# Designing a minibinder against DsrE

How does a small protein hold on to a surface that is partly oily and partly polar? This site on the sulfur reduction protein DsrE, from Acidithiobacillus, is built mainly from helices and loops that mix aromatic and aliphatic side chains with polar and charged ones. Covering nonpolar surface is generally favorable, but a polar group taken out of water needs a new partner.

Target sequence: MQPTEDAEEKNILIIATSGPSTPHRCAPPFYLASVLTSMEHTVNMFFTMEGVKLMERGIPEHFSAMPGGQNIMGFIRAAKMAGVNMYVCKAALPGYGVSEDRLLPEINGIASAGDLARMITSCDQLLSL

Starting binder, 63 residues: NETELEILMKEAVKKMRERGGYSEEELQNFEDFARYSATGELDPEEEKMFKVPVRELLKKLNQ

In silico complex, binder last:
Amino acid sequence: MQPTEDAEEKNILIIATSGPSTPHRCAPPFYLASVLTSMEHTVNMFFTMEGVKLMERGIPEHFSAMPGGQNIMGFIRAAKMAGVNMYVCKAALPGYGVSEDRLLPEINGIASAGDLARMITSCDQLLSL
Amino acid sequence: NETELEILMKEAVKKMRERGGYSEEELQNFEDFARYSATGELDPEEEKMFKVPVRELLKKLNQ
């Protein structure tokens, strides 16, 4: 029996590092995720550095990447609906003043260095934006 | 002028609407991306990063 190749499903890891200090840079990781999920890939997003602030309640609701664009919370909700897995870097939280109890319910988890290492070594492609 | 990425994204939205099965949120994301690609905020290497998967998506949508 020959498996069908119609669904080319890869495991893609996107590292997202930008946050509110550079609002225009916050959208491209979500755009990439949207294209990849439309191609039926499995997409994991890992938010680190200032990117962890995108996952804090009250932050993503209040800015957009461009005039007339949706706010970052809109991107987050769309990613969740599309099945994107979103993880937050545990090590980055204290440095950016983010406590774990303020993280959005949309996240799939808080990732340790070991979790990240497993994501990196098991993905088919790693992209950083 | 429209960038190549913007043109590809607009065509992708058109095909997604024709096939159906995509939420309005998904379609809006793609329309927003088309507009974003016109702002000049993506450098040439970032544009290349997007063009390949968008062309692959278009190929899938045209099947």

All structures and outcomes here are computed, and none has been measured in an experiment. Each step makes one or more substitutions in the working design, the best binder so far, and is judged against it.

## Helices 2 and 3

Q: What does F50→I, in binder helix 3, do in step 1?

A: Predicted affinity falls sharply, so F50 stays. Its ring lies against target P28, Y31 and L32, whereas the isoleucine variant cannot be placed reliably on the target. Both side chains are nonpolar, which suggests that this patch needs the reach or flat shape of the ring.

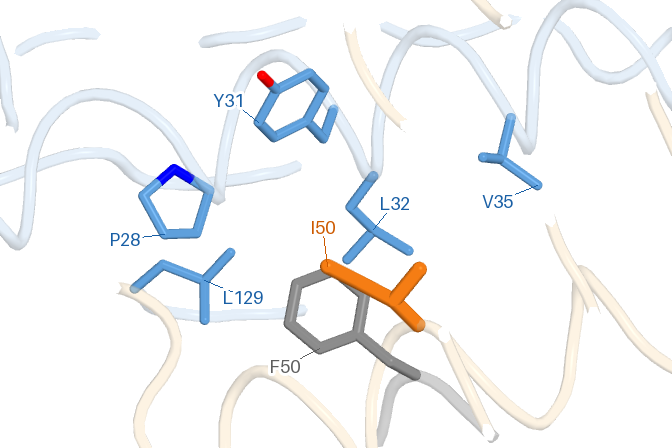
F50→I, with the old side chain in gray, the new one in orange, and target P28, Y31, L32, V35 and L129 in blue. Each close-up shows one of several predicted models, with close polar atoms joined by dashes; a bond that most other predictions lack is treated as absent in the text.

Q: Step 2 combines N29→S in helix 2 with P53→A in helix 3. How does the pair fare?

A: It comes out ahead in the prediction, and both substitutions are carried forward. Serine keeps the asparagine's hydrogen bond to target Q70 and its contact with target F75, but loses the bond to target S34. Position 53 only grazes the target either way. Binder D32, M49 and V54 lose contact with target Y31, L129 and V35, respectively, so the contacts do not explain the gain. Alanine may suit the helix better than proline, but neither substitution is tested alone.

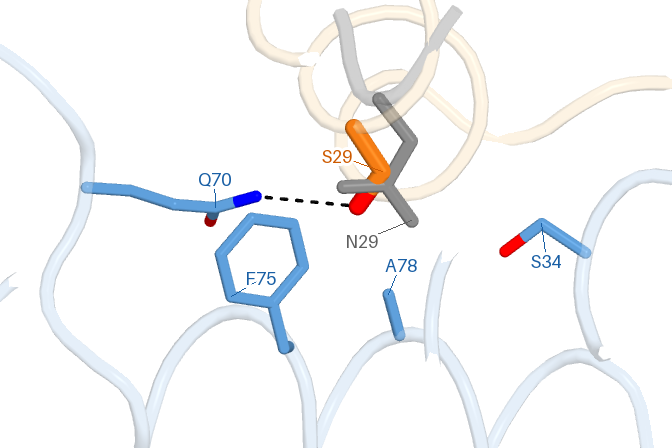
N29→S beside target S34, Q70, F75 and A78.

## Helix 3 and the loop before it

Q: What follows from M49→R, in helix 3, in step 3?

A: Predicted affinity is much lower, and methionine is retained. In the working design M49 rests against target L32, while arginine only brushes target S128 and L129. Trading a nonpolar contact for a charge with no evident partner is the likely cost.

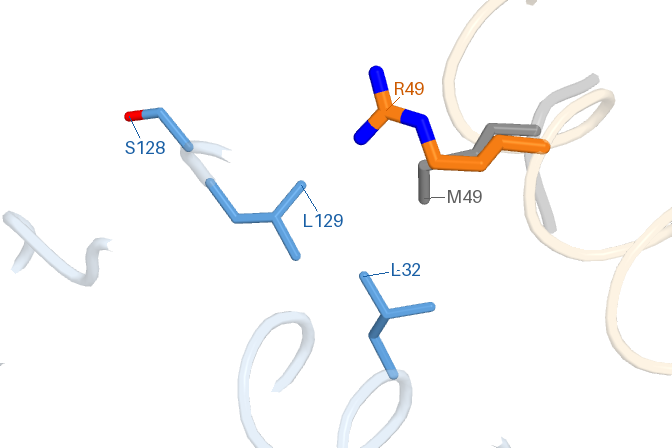
M49→R with target L32, S128 and L129.

Q: Step 4 makes E46→L, also in helix 3. What is the effect?

A: The substitution is predicted to diminish binding and is dropped. E46 forms a salt bridge with target R25. Leucine cannot pair with that positive charge, and its faint contact with target L129 seems too little to compensate.

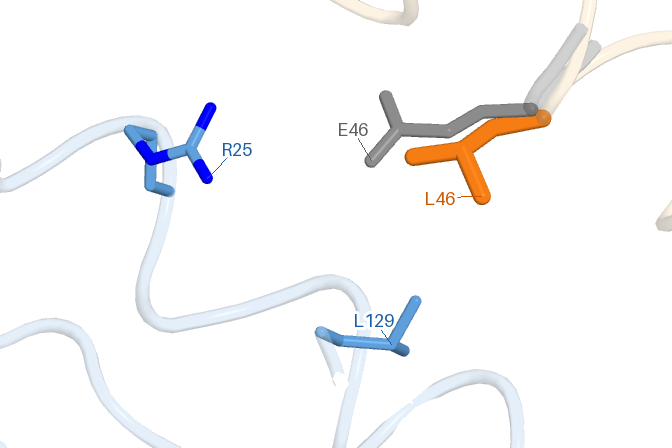
E46→L near target R25 and L129.

Q: How does the design respond to L42→P, in the loop, in step 5?

A: It comes out far behind in the prediction, so L42 remains. Leucine sits against target P28, and with proline no dependable binding arrangement emerges. Proline both shortens the nonpolar reach and constrains the backbone, and either could be responsible.

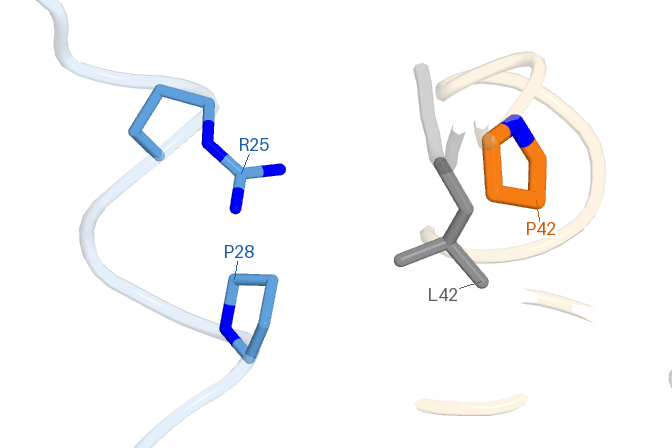
L42→P, overlaid on the earlier design's pose, with target R25 and P28.

Q: Step 6 reverses a charge in helix 3 with E46→K. What happens?

A: Predicted affinity falls, and E46 is kept. Lysine lies against target L129, and binder R35 gains a hydrogen bond to the backbone of target G68, but the salt bridge to target R25 is gone. Leucine and lysine both give up that bridge, making its loss the likely common cause.

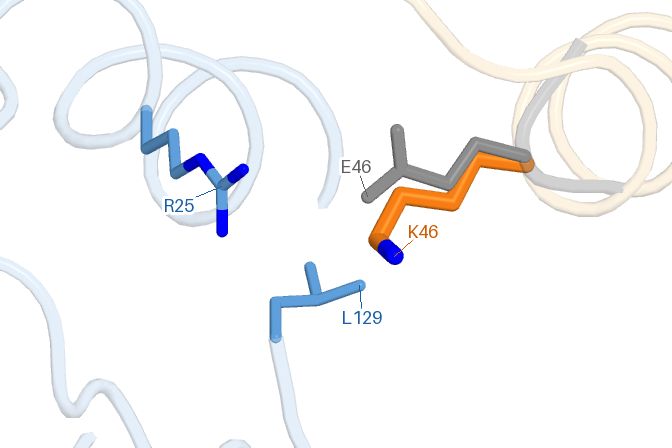
E46→K alongside target R25 and L129.

Q: What comes of pairing L42→E in the loop with K60→N in helix 3, in step 7?

A: Predicted affinity is far lower, and neither is adopted. The variant has no reliable placement, whereas in the working design L42 meets target P28, and K60 lies along target M39 and forms a salt bridge with target E40. Charging a nonpolar contact and removing an ion pair could each hurt, and this step cannot separate them.

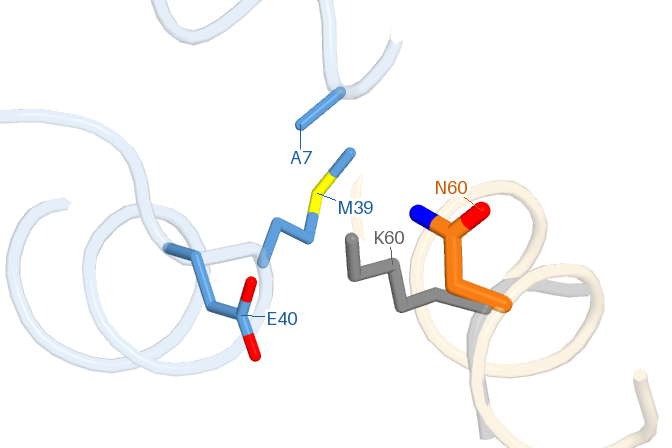
K60→N, overlaid on the earlier design's pose, with target A7, M39 and E40.

Q: Step 8 trims a helix 3 side chain with V54→A. What changes?

A: Predicted affinity is about the same, and the working design keeps valine. Neither residue makes a steady contact with the target at this stage, which probably explains the indifference.

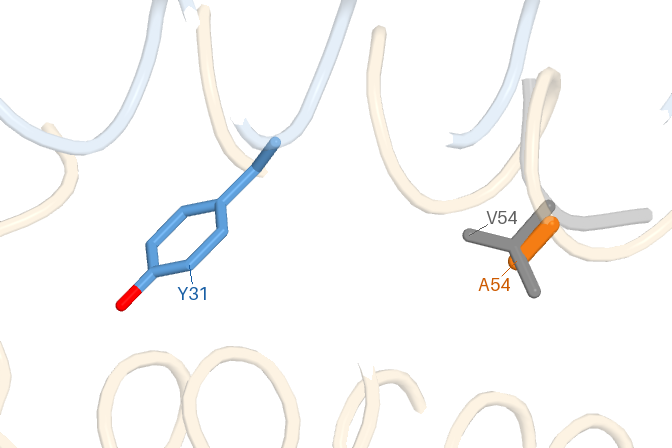
V54→A near target Y31.

## The binder's face along the target helices

Q: What do S29→D in helix 2 and F50→S in helix 3 do together in step 9?

A: They are predicted to diminish binding greatly, and both are discarded. S29 had hydrogen-bonded to target Q70 and touched target F75, while F50 had covered target P28, Y31 and L32. The variant's position on the target is uncertain. Step 1 suggests that losing the ring could be enough, so the aspartate's own effect is unknown.

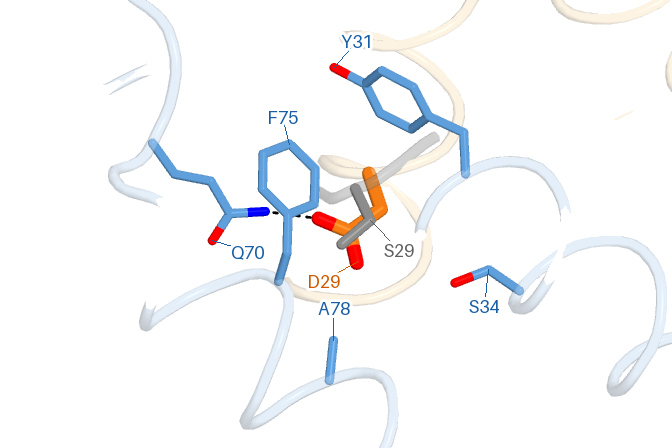
S29→D among target Y31, S34, Q70, F75 and A78.

Q: And L57→N, in helix 3, in step 10?

A: Predicted affinity falls steeply, so leucine stays. L57 nestles against target V35, S38 and M39, and the asparagine variant finds no convincing fit. The two side chains are similar in size, so the likely problem is a polar amide on a largely nonpolar patch.

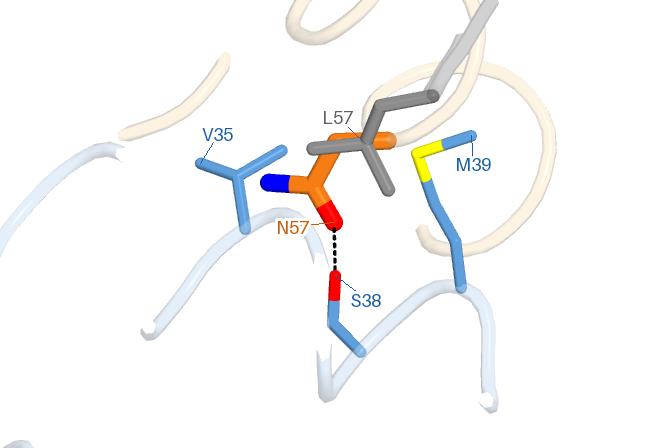
L57→N facing target V35, S38 and M39.

## Helix 2 and the loop after it

Q: Step 11 reverses a charge in the loop with E41→K. What happens?

A: Predicted affinity rises, and K41 joins the working design. Both glutamate and lysine lean on target H24, and binder Y36 gains a contact with target A65. No new salt bridge appears. A small adjustment around the loop may help, though the contacts do not settle the reason.

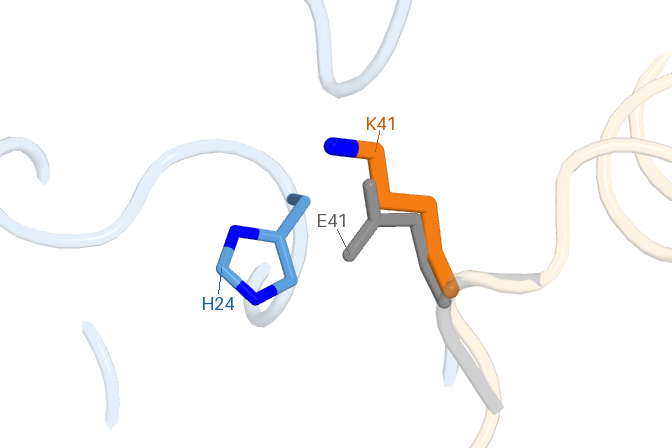
E41→K next to target H24.

Q: How do R35→M in helix 2 and L42→R in the loop fare in step 12?

A: They come out far behind in the prediction and are left out. R35 had touched target M66 and hydrogen-bonded to the backbone of target P67 and G68, bonds that a methionine side chain cannot make. Arginine at 42 replaces the nonpolar partner of target P28. No trustworthy complex emerges, as with every replacement of L42 tried, but the two effects cannot be separated.

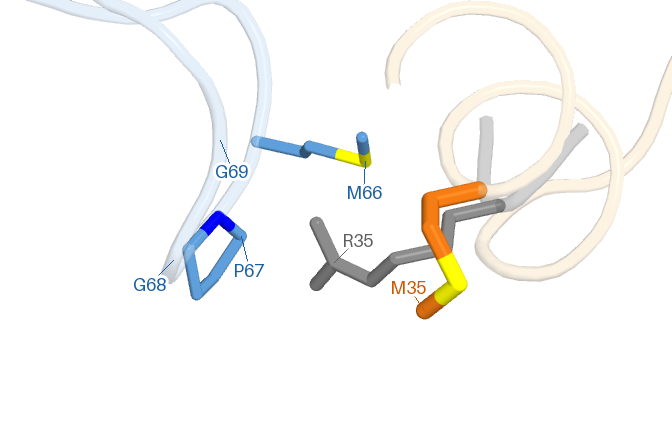
R35→M, overlaid on the earlier design's pose, with target M66, P67, G68 and G69.

Q: What is the effect of Q28→D, in helix 2, in step 13?

A: Predicted affinity is essentially unchanged, and Q28 remains. Both side chains only skim target Q70, so there appears to be little to gain or lose.

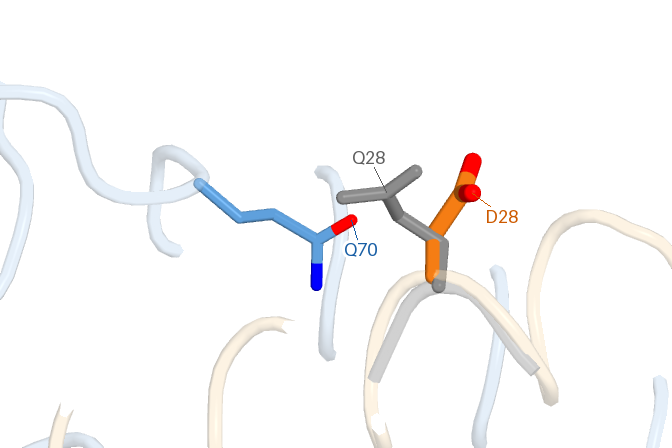
Q28→D near target Q70.

Q: Step 14 swaps a ring for an amide in helix 2 with F30→N. How does that turn out?

A: It is predicted to boost binding, and N30 is carried forward. Phenylalanine had rested on target S34, V35 and S38. Asparagine instead hydrogen-bonds to target S34 and touches target Y31. Binder E26, F33 and T39 gain contacts with target M81, F75 and M66, respectively, while binder S29 loses target F75. The smaller residue plausibly satisfies the serine hydroxyl and lets helix 2 settle differently.

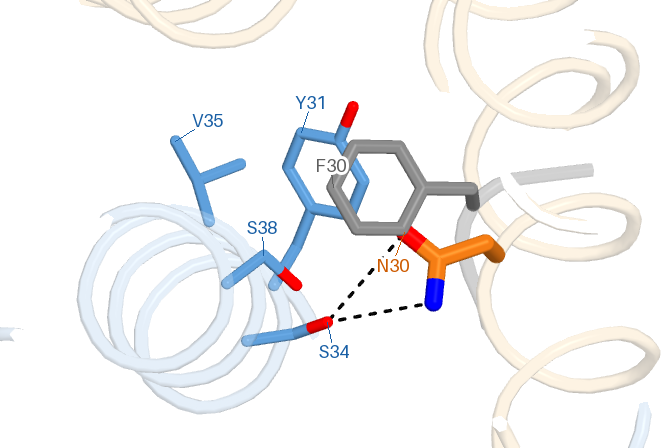
F30→N with target Y31, S34, V35 and S38.

Q: What does E26→L, in helix 2, do in step 15?

A: Predicted affinity is lower, so glutamate is retained. E26 reaches target M81 and A82, while leucine keeps only the latter. That lost contact may be the cost, even though leucine looks like a chemical match for these nonpolar neighbors.

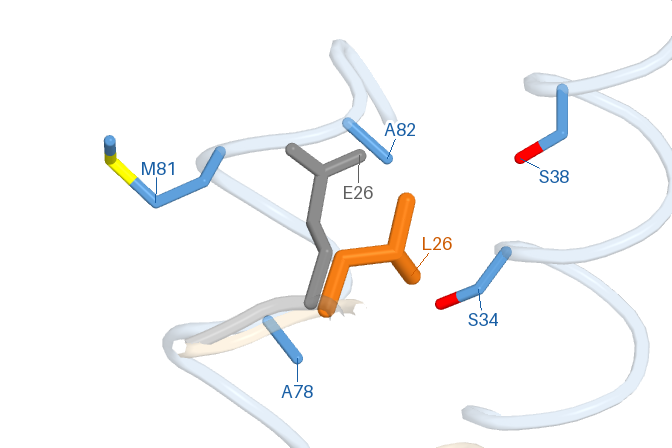
E26→L amid target S34, S38, A78, M81 and A82.

Q: Step 16 makes N30→Y and Y36→E, both in helix 2. What is the result?

A: Predicted affinity falls a long way, and neither is kept. N30 had supplied the hydrogen bond to target S34. Y36 had spanned target H24, P28, A65 and M66 while hydrogen-bonding to the histidine's backbone. The variant cannot be positioned with any certainty, and renewed bulk at 30, the missing ring at 36, or both could be why.

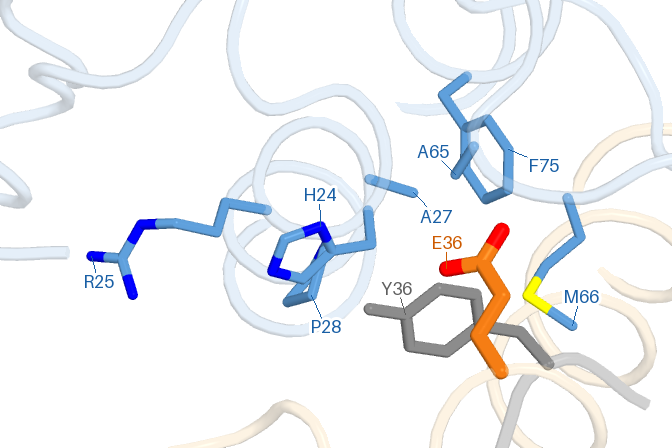
Y36→E with target H24, R25, A27, P28, A65, M66 and F75.

## The whole interface

The best design is the one from step 14, carrying N29→S, F30→N, E41→K and P53→A. Its predicted affinity is much higher than that of the starting binder, and its interface is modelled with confidence.

Final sequence: NETELEILMKEAVKKMRERGGYSEEELQSNEDFARYSATGKLDPEEEKMFKVAVRELLKKLNQ

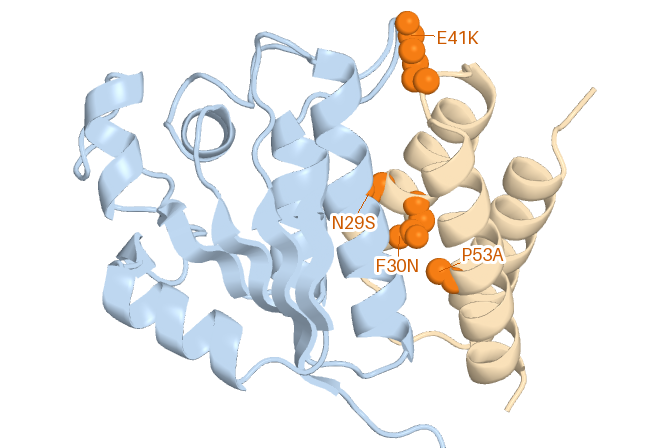
The final complex, with the target in pale blue, the binder in pale orange, and side chains that differ from the start as orange spheres.

The predictions favor a nonpolar center, with an aromatic ring at binder position 50 over target P28, Y31 and L32, leucine at 42 against target P28, and leucine at 57 against target V35, S38 and M39. Methionine is preferred to arginine at 49. Binder F33 and Y36 also make broad aromatic contacts, although F33 is never varied and Y36 changes only in a pair.

Around that center, they favor polar groups with partners: asparagine at 30 for target S34 and glutamate at 46 for target R25. The binder's S29 hydrogen bond to target Q70 and K60 salt bridge to target E40 fit this pattern, but neither is isolated. Lysine is preferred to glutamate at 41, and S29 and A53 are favored as a pair.

The predictions argue against proline or charge at 42, losing the ring at 50, a polar amide at 57, and breaking the salt bridge at 46. They also caution against adding nonpolar side chains indiscriminately, since polar residues come out ahead at both 26 and 30.